We began with an antibody Fv modelled against a transglycosylase SLT domain-containing protein from an Ignavibacteriota bacterium.

Target sequence: MAKHITDSKGMGIADKIFSSMTGENLKKFENDNQSKSIEKSNLFKGNSSSLKSEDIKSPVEKISPSNKSLQRIDKYDHIIKDAAEKYDLDEKLIKSVILTESAGRADAKSKANAKGLMQLMDSTATDMGVKNSWDPKDNIHGGAKYLSKLLNQFDGEVDLALAAYNAGPGNVNKYNGIPPFKETQAYVKRVNNYLNILD

Starting design: VH: QVQLQQPGAELVRPGASVKLSCKASGYIFTNGSVNWFKQRPDQGLEWIGRITPRFDKKHYNQKFKDKAILTVDRSSSTAYMQLSSLTSEDSAVYYCTRSQLDSVGNALGYYWGQGTSVTVSS VL: DVVMTQTPLSLPVSLGDQASISCRSSQTLDTIFFDNSLHWYLQKPGQSPKLLIYKVSNRASGVPDRFSGSGSGTDFTLKISRVEAEDLGVYFCSQNSDDTKTFGGGTKLEIK

This is the structural model for those sequences.
């Protein structure tokens, strides 16, 4: 697969083909929580009761951000603050998404060609008016704008907006909630974990 | 089970303010949004606004932007709406609501409080 | 704002009758981000509204199968195949677009 399931991009042709083709994330190239994520299909049923041996294989969602990633993100604090004010978001939410998407690396690029601090796909960047996805200011403002739009679309439901940021709003609508994609479910858990740590 | 508890009635004088409460239980308060609605007799429902308790973020219907102030107290799982400069047109039943998470899409008002009847009279 | 227009305003019926309530929106509700966000509520006297139908045609939990919703675009219908006494009250349609959230004026279902 040429693009990451995080598919935070808008409604490009590739995004439509990917959603139609998979119904699920069929080809997730090297970011491979997939090998041990089948247990997570029961996310809605009883996360607190799912301490089977298979479930133990997914502790990665609880790992704190590294001190280095926190230090990297600190130099963007003024950009994050400005974007949070402009798009009516909490700063910690923007920081948690950056930590999850890029660990604070402005030069991060996924196998699906998602770019920069908030991992923008080119189609999403275009839809949000971003000219240079490698520029920290453009990237953070583009990602924050998109996240704000998703929060409004999903009535302030943070977990749905995060799922849509990762898997596309089309998939959240198709599945009436967080899609049964192990990467998306892990993404939502990781962002929430970082939110709790940053409090 | 999800419950939203509201006081039954408030009698207030014109020009005063009132603060209506909505105590939530049966779910993690910071996992969802609270919406507020106004219903006058023989009229439909009007959406006043939404507050997201996790981030204390508010979104108002422009009609109510200068009338209502939405707040939350996360420690008591309580949402509040303050109505100011009351007139007879503010006499209504006011509901707080919660969407059902994940299974109903973006249907506002899946879970409803019992409503607070506000009467503004001299 | 999206205007929601319900007809009729009052619908007198006999128990056992079929009832049909119409809701029209001033603009299309079918968007890629909002999958027909048209909902139906019943409000019985002295009670808060109760969700009956969400996203045009999906019955909420515990709602009997005599209630059905249909429609697309701007025209939507709620049908009750056999009215029972517990069905009496005021029915509202609603929409939840990205920027607006509005209700119809209501339809009172009452005994002839």
């Amino acid at each position: 697969m040429a693009k990451h399931i995080t598919d935070s991009k808008g409604m490009g042709i590739a995004d439509k083909i990917f959603s139609s083709m998979t119904g699920e994330n069929l080809k997730k190239f090297e970011n491979d929580n997939q090998s041990k994520s089948i247990e997570k299909s029961n996310l809605f049923k009883g996360n607190s009761s799912s301490l089977k041996s298979e479930d133990i294989k997914s502790p990665v969602e609880k790992i704190s951000p590294s001190n280095k990633s926190l230090q990297r993100i600190d130099k963007y604090d003024h950009i994050i603050k400005d974007a949070a004010e402009k798009y009516d978001l909490d700063e910690k939410l923007i920081k948690s998404v950056i930590l999850t998407e890029s660990a604070g690396r402005a030069d991060a690029k996924s196998k699906a060609n998602a770019k920069g601090l908030m991992q923008l796909m080119d189609s999403t960047a275009t839809d949000m008016g971003v000219k240079n996805s490698w520029d920290p200011k453009d990237n953070i403002h583009g990602g924050a704008k998109y996240l704000s739009k998703l929060l409004n679309q999903f009535d302030g439901e943070v977990d749905l907006a995060l799922a849509a940021y990762n898997a596309g709003p089309g998939n959240v609508n198709k599945y009436n909630g967080i899609p049964p994609f192990k990467e998306t479910q892990a993404y939502v858990k990781r962002v929430n974990n970082y939110l709790n740590i940053l409090d | 089970q999800v419950q939203l508890q509201q006081p039954g009635a408030e009698l207030v004088r014109p020009g005063a303010s009132v603060k209506l409460s909505c105590k939530a239980s049966g779910y993690i308060f910071t996992n969802g949004s609270v919406n507020w609605f106004k219903q006058r007799p023989d009229q439909g429902l009007e959406w006043i606004g939404r507050i997201t308790p996790r981030f204390d973020k508010k979104h108002y219907n422009q009609k109510f932007k200068d009338k209502a102030i939405l707040t939350v107290d996360r420690s008591s799982s309580t949402a509040y709406m303050q109505l100011s400069s009351l007139t007879s047109e503010d006499s209504a039943v006011y509901y707080c609501t919660r969407s059902q998470l994940d299974s109903v899409g973006n249907a506002l008002g899946y879970y409803w409080g019992q409503g607070t009847s506000v009467t503004v009279s001299s | 704002d999206v205007v929601m227009t319900q007809t009729p305003l009052s619908l007198p019926v006999s128990l056992g009758d079929q009832a049909s309530i119409s809701c029209r929106s001033s603009q299309t509700l079918d968007t890629i981000f909002f999958d027909n966000s048209l909902h139906w509520y019943l409000q019985k006297p002295g009670q808060s509204p109760k969700l009956l139908i969400y996203k045009v045609s999906n019955r909420a939990s515990g709602v009997p199968d005599r209630f059905s919703g249909s429609g697309s675009g701007t025209d939507f219908t709620l049908k009750i195949s056999r009215v029972e006494a517990e069905d009496l009250g005021v029915y509202f349609c609603s929409q939840n677009s990205d920027d607006t959230k509005t209700f119809g004026g209501g339809t009172k279902l009452e005994i002839k």

Numbering runs sequentially along each chain, and antibody residues are marked VH or VL. Nothing was measured in the lab: the structures were predicted, and each effect was judged from the computed interface.

The heavy chain sat over an acidic target loop. VH Ser33, Asn35, Arg50 and Ser99 made polar contacts with the target's Asp155, while VH Arg98 paired with Glu157. Nearby, VH Phe55 lay against the target's Leu93, Val158 and Leu195, and VL Phe33 and Phe34 met the helix carrying Lys149 and Gln153.

## Variant 1: CDR-H1 and CDR-H2

VH Asn35Phe + Arg54Leu was predicted to weaken binding greatly, and no reliable complex emerged. VH Asn35 had hydrogen-bonded to the target's Asp155, and VH Arg54 to Asn192 and Asn196. Neither hydrophobic side chain can form such bonds, so either substitution could have been responsible.

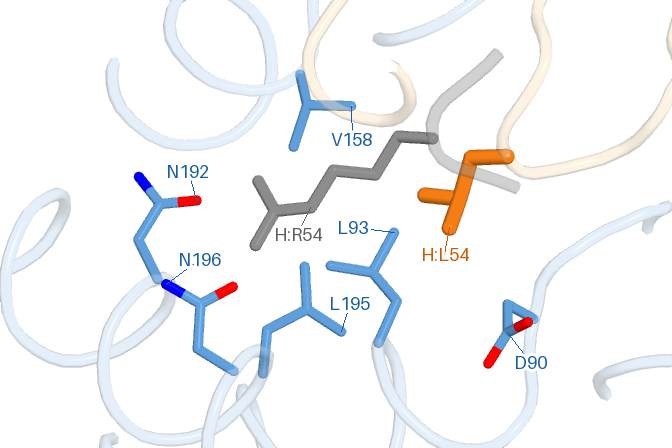
VH Arg54Leu near the target's Asn192, Leu195 and Asn196, with the old side chain gray, the new one orange and target residues blue. Here and below, any dashes link polar atoms that lie close in one sampled model; the discussion ignores those that don't recur across predictions.

## Variant 2: CDR-H2

VH Arg54Tyr alone was strongly disfavored by the calculation, again without a dependable pose. Arginine had lain along the target's Leu195 while bonding to Asn192 and Asn196. A rigid, uncharged ring presumably could not replace that flexible reach and hydrogen-bonding tip.

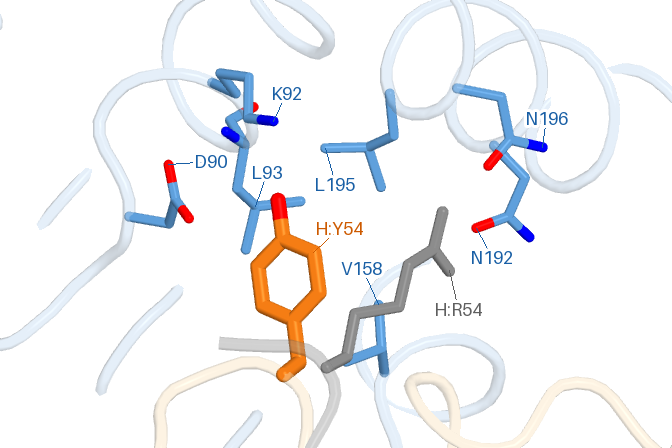
VH Arg54Tyr beside the target's Asn192, Leu195 and Asn196.

## Variant 3: CDR-H1 and CDR-H2

VH Ser33Val + Arg54Gln was expected to reduce affinity sharply, and its placement was uncertain. Valine lacks the hydroxyl that VH Ser33 had offered the backbone of the target's Asp155. Glutamine is polar, but shorter than arginine and neutral. Both losses may have mattered, and we kept the starting design.

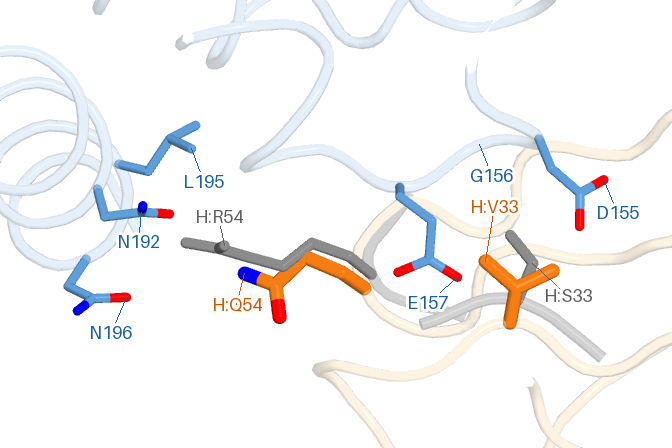
VH Ser33Val + Arg54Gln overlaid on the earlier pose, near the target's Asp155, Glu157 and Asn196.

## Variant 4: CDR-L3

VL Asp98Glu was predicted to strengthen binding and became the current lead. The aspartate had made no lasting contact. In a shifted pose, glutamate formed a salt bridge with the target's Lys149 and a backbone hydrogen bond to Asn152. One extra methylene apparently brought the same charge within reach of a partner.

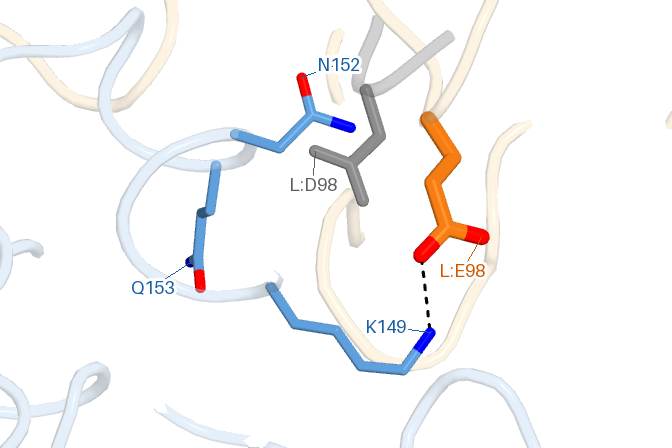
VL Asp98Glu with the target's Lys149, Asn152 and Gln153.

## Variant 5: CDR-L1

The calculation disfavored VL Thr31Asn + Phe34Tyr relative to the current lead. VL position 31 made no persistent contact before or after. VL Phe34 had rested on the target's Asn152 and Gln153, but tyrosine lost that packing as the pose moved. Its hydroxyl may have fitted poorly, and a new hydrogen bond from VL Asp35 to the target's Asn173 evidently did not compensate.

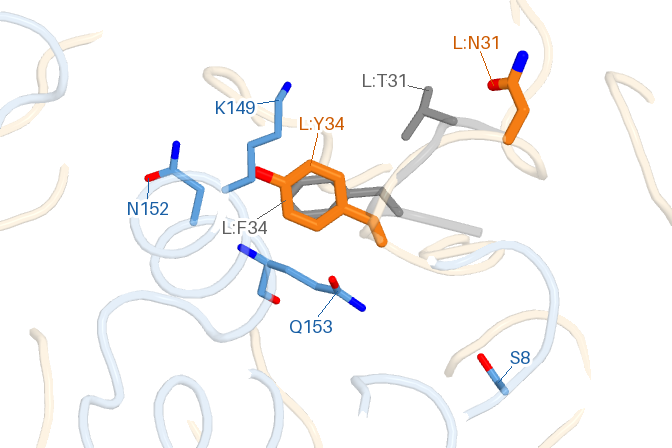
VL Thr31Asn + Phe34Tyr near the target's Lys149, Asn152 and Gln153.

## Variant 6: CDR-H3

VH Asp102Asn + Ser103Ala was expected to enhance affinity, and we carried both substitutions forward. VH position 102 went from grazing the target's Gly177 and Ile178 to grazing Asn176 and Gly177. VH Ala103 brushed Leu160, Asn176 and Gly177, where serine had made no stable contact. Such faint contacts explain little, although shedding a negative charge and a hydroxyl may have eased the loop's approach.

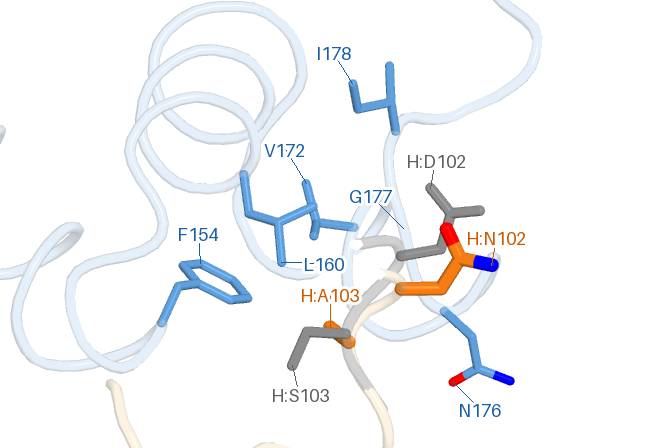
VH Asp102Asn + Ser103Ala near the target's Leu160, Asn176 and Gly177.

## Variant 7: CDR-H3 and CDR-L1

VH Arg98Lys + VL Phe34Ile was predicted to be damaging. Lysine kept the charge but lost the salt bridge to the target's Glu157, perhaps for want of arginine's reach. As the pose shifted, VL Ile34 left the target's Asn152 and Gln153 and only skimmed Asn173 and Asn176. We could not separate the two effects.

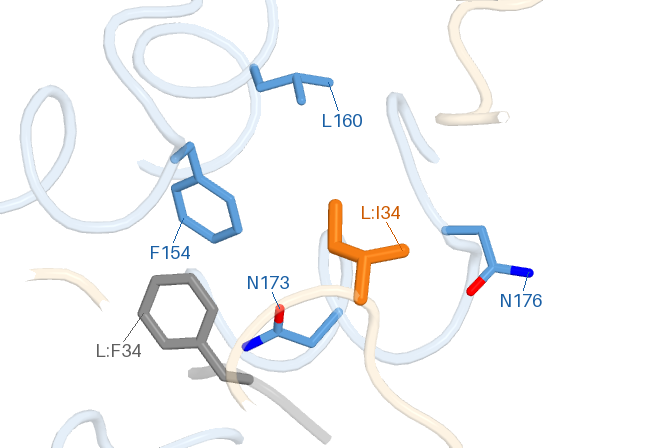
VL Phe34Ile, with the old binder overlaid on the new pose, near the target's Asn173 and Asn176.

## Variant 8: CDR-L1 and the VL framework

With VL Phe33Trp + Tyr54Phe, predicted binding weakened markedly. VL Phe33 had nestled among the target's Met128, Tyr146, Lys149, Leu150 and Gln153. Tryptophan retained only Tyr146 and Gln153, suggesting it was too bulky, and VL Phe34 and Glu98 lost their contacts with Asn152. VL position 54 gave up just a glancing contact with the target's Asn176, though it may have contributed.

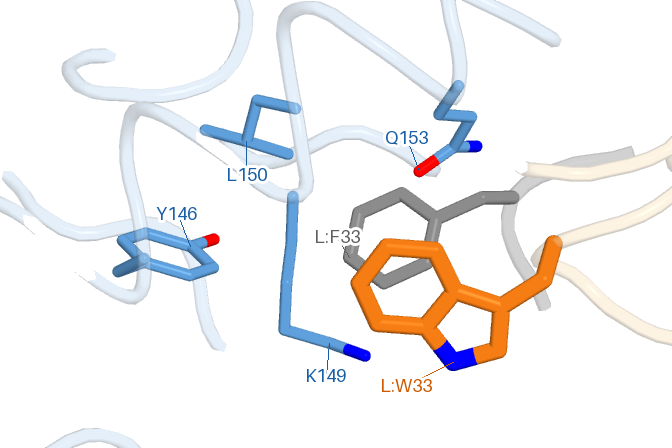
VL Phe33Trp, with the old binder overlaid on the new pose, beside the target's Tyr146, Lys149, Leu150 and Gln153.

## Variant 9: CDR-H3 and CDR-L1

VH Ala103Tyr + VL Phe33Gln was disfavored by the calculation. In the altered pose, neither new residue held a contact with the target. Glutamine probably offered too little nonpolar surface for the site around the target's Tyr146, while tyrosine may have been too large for the approach to Asn176.

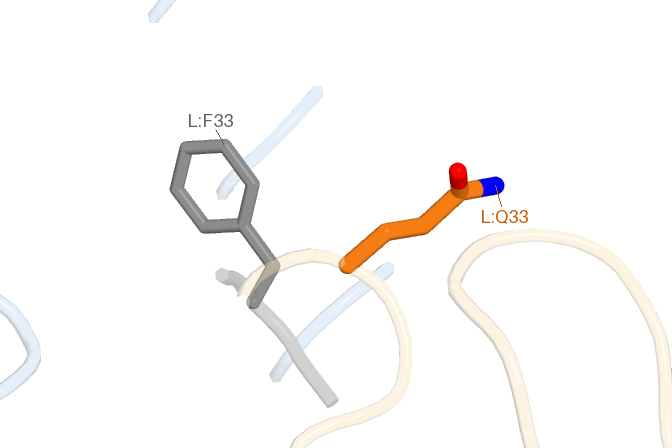
VL Phe33Gln, with the old binder overlaid on the new pose and no target residue close enough to draw.

## Variant 10: CDR-H1

VH Asn35Lys was predicted to be tolerated, with essentially no change, so the current lead stood. Lysine exchanged a hydrogen bond to the target's Asp155 for salt bridges with Asp155 and Glu157. However, the pose moved, and VH His59 and VL Glu98 lost hydrogen bonds to the target's Asp88 and Asn152, respectively. Gains and losses may have cancelled.

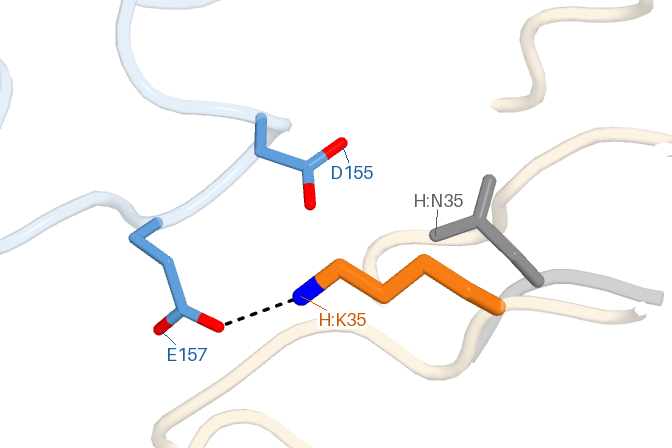
VH Asn35Lys with the target's Asp155 and Glu157.

## Variant 11: CDR-H2, CDR-H3 and CDR-L1

VH Thr52Ser + Ser99Glu + VL Asp30Glu was predicted to be severely damaging, leaving no trustworthy pose. VH Thr52 and VL Asp30 had made little or no contact, whereas VH Ser99 had hydrogen-bonded to the target's Asp155. Repulsion from a glutamate beside that acidic loop was a plausible cause, though it was not tested alone.

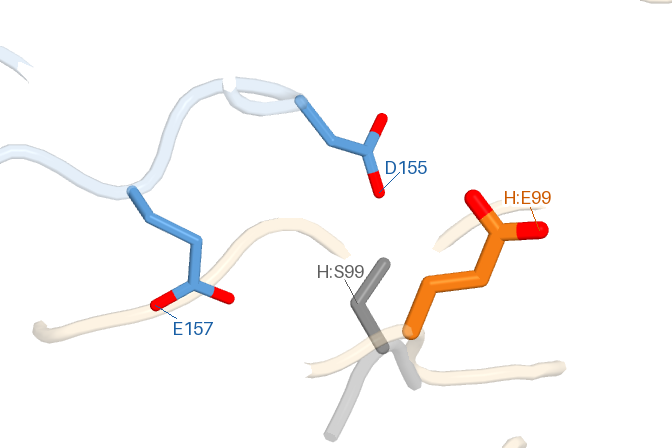
VH Ser99Glu overlaid on the earlier pose, near the target's Asp155 and Glu157.

## Variant 12: CDR-H2, CDR-H3 and CDR-L1

For VH Phe55Tyr + Ser99Asn + VL Phe33Tyr, expected affinity fell steeply, and the complex could not be placed reliably. Both phenylalanines had occupied largely nonpolar sites, where a hydroxyl could be costly to bury. Asparagine may also have disturbed the bond from VH position 99 to the target's Asp155.

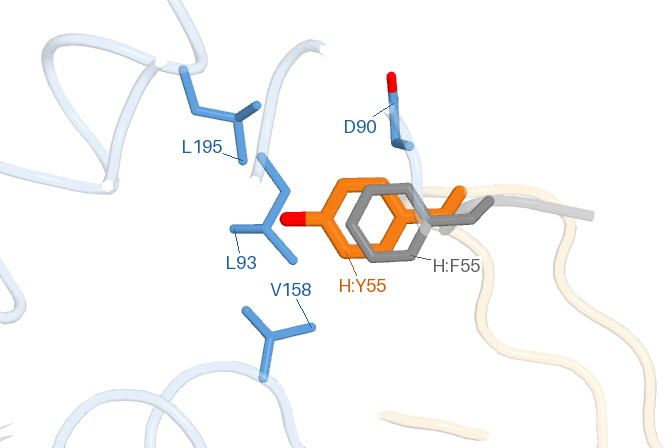
VH Phe55Tyr among the target's Asp90, Leu93, Val158 and Leu195.

## Variant 13: CDR-H2

VH Thr52Ile + Lys58Thr was favored by the calculation and became the current lead. VH Ile52 packed against the target's Gly156, which threonine had only grazed, and VH Ser33 and Arg50 settled against it too. VH position 58 stayed marginal to the target's Asp88. Glycine leaves room for a larger nonpolar neighbor, making isoleucine the likelier, but unproven, contributor.

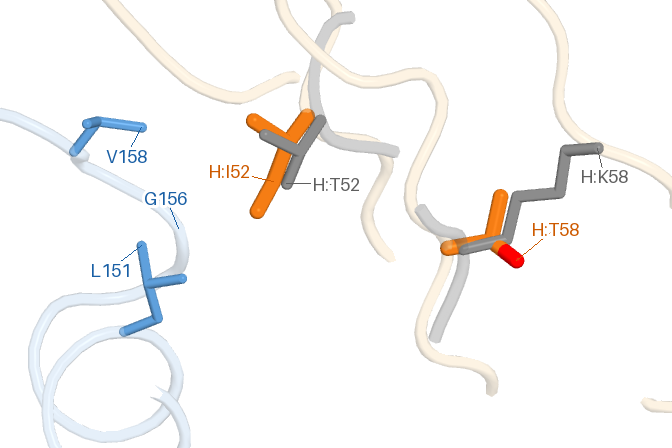
VH Thr52Ile + Lys58Thr, with the old binder overlaid on the new pose, near the target's Leu151, Gly156 and Val158.

## Variant 14: CDR-H3 and CDR-L1

VH Leu101Gly + Val104Ala + VL Asp35Pro was predicted to be advantageous and was kept. Where valine had only brushed the target's Tyr175 and Asn176, VH Ala104 made a backbone hydrogen bond to Asn176, and VH Asn102 and Ala103 now packed against that residue. VH Gly101 and VL Pro35 gained only light contacts. Smaller side chains may have let CDR-H3 draw closer, though no substitution was isolated.

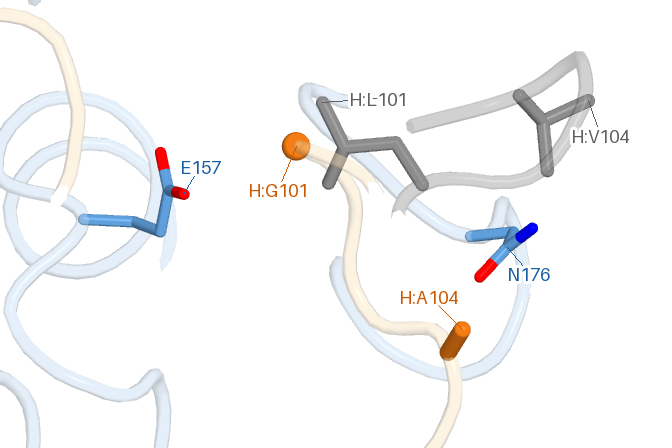
VH Leu101Gly + Val104Ala, with the old binder overlaid on the new pose, near the target's Glu157 and Asn176.

## The final design

Variant 14 was the best overall, with a confidently modelled interface and much stronger predicted binding than the start. It carried VH Thr52Ile + Lys58Thr + Leu101Gly + Asp102Asn + Ser103Ala + Val104Ala and VL Asp35Pro + Asp98Glu.

Final design: VH: QVQLQQPGAELVRPGASVKLSCKASGYIFTNGSVNWFKQRPDQGLEWIGRIIPRFDKTHYNQKFKDKAILTVDRSSSTAYMQLSSLTSEDSAVYYCTRSQGNAAGNALGYYWGQGTSVTVSS VL: DVVMTQTPLSLPVSLGDQASISCRSSQTLDTIFFPNSLHWYLQKPGQSPKLLIYKVSNRASGVPDRFSGSGSGTDFTLKISRVEAEDLGVYFCSQNSEDTKTFGGGTKLEIK

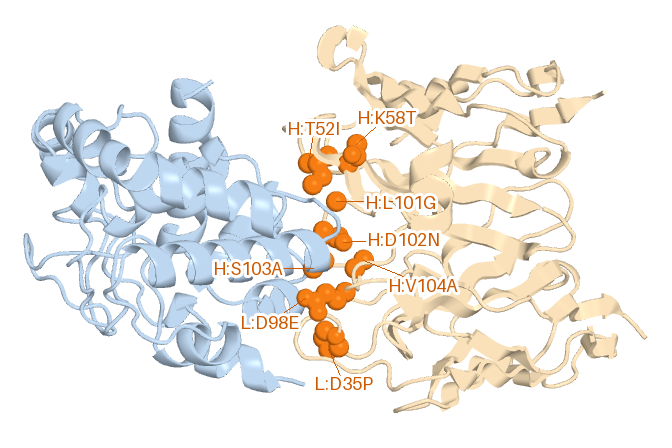
The whole final complex, with the target pale blue, the binder pale orange and substituted side chains as orange spheres.

So what did this target want? The predictions favored hydrogen-bond donors and positive charges around its Asp155 and Glu157, supplied by VH Ser33, Asn35, Arg50, Arg98 and Ser99. They favored arginine at VH 54, which finally engaged the target's Asn196 and Asp199, and glutamate at VL 98 to reach Lys149. Phenylalanines at VH 55, VL 33 and VL 34 provided packing, joined by VH Ile52 over the target's Leu151 and Gly156, while small CDR-H3 residues suited the surface around Asn176.

The calculations argued against replacing VH Arg54 and, less directly because those substitutions came in combinations, against altering the three phenylalanines, adding bulk at VH 103 or placing a negative charge beside the target's Asp155.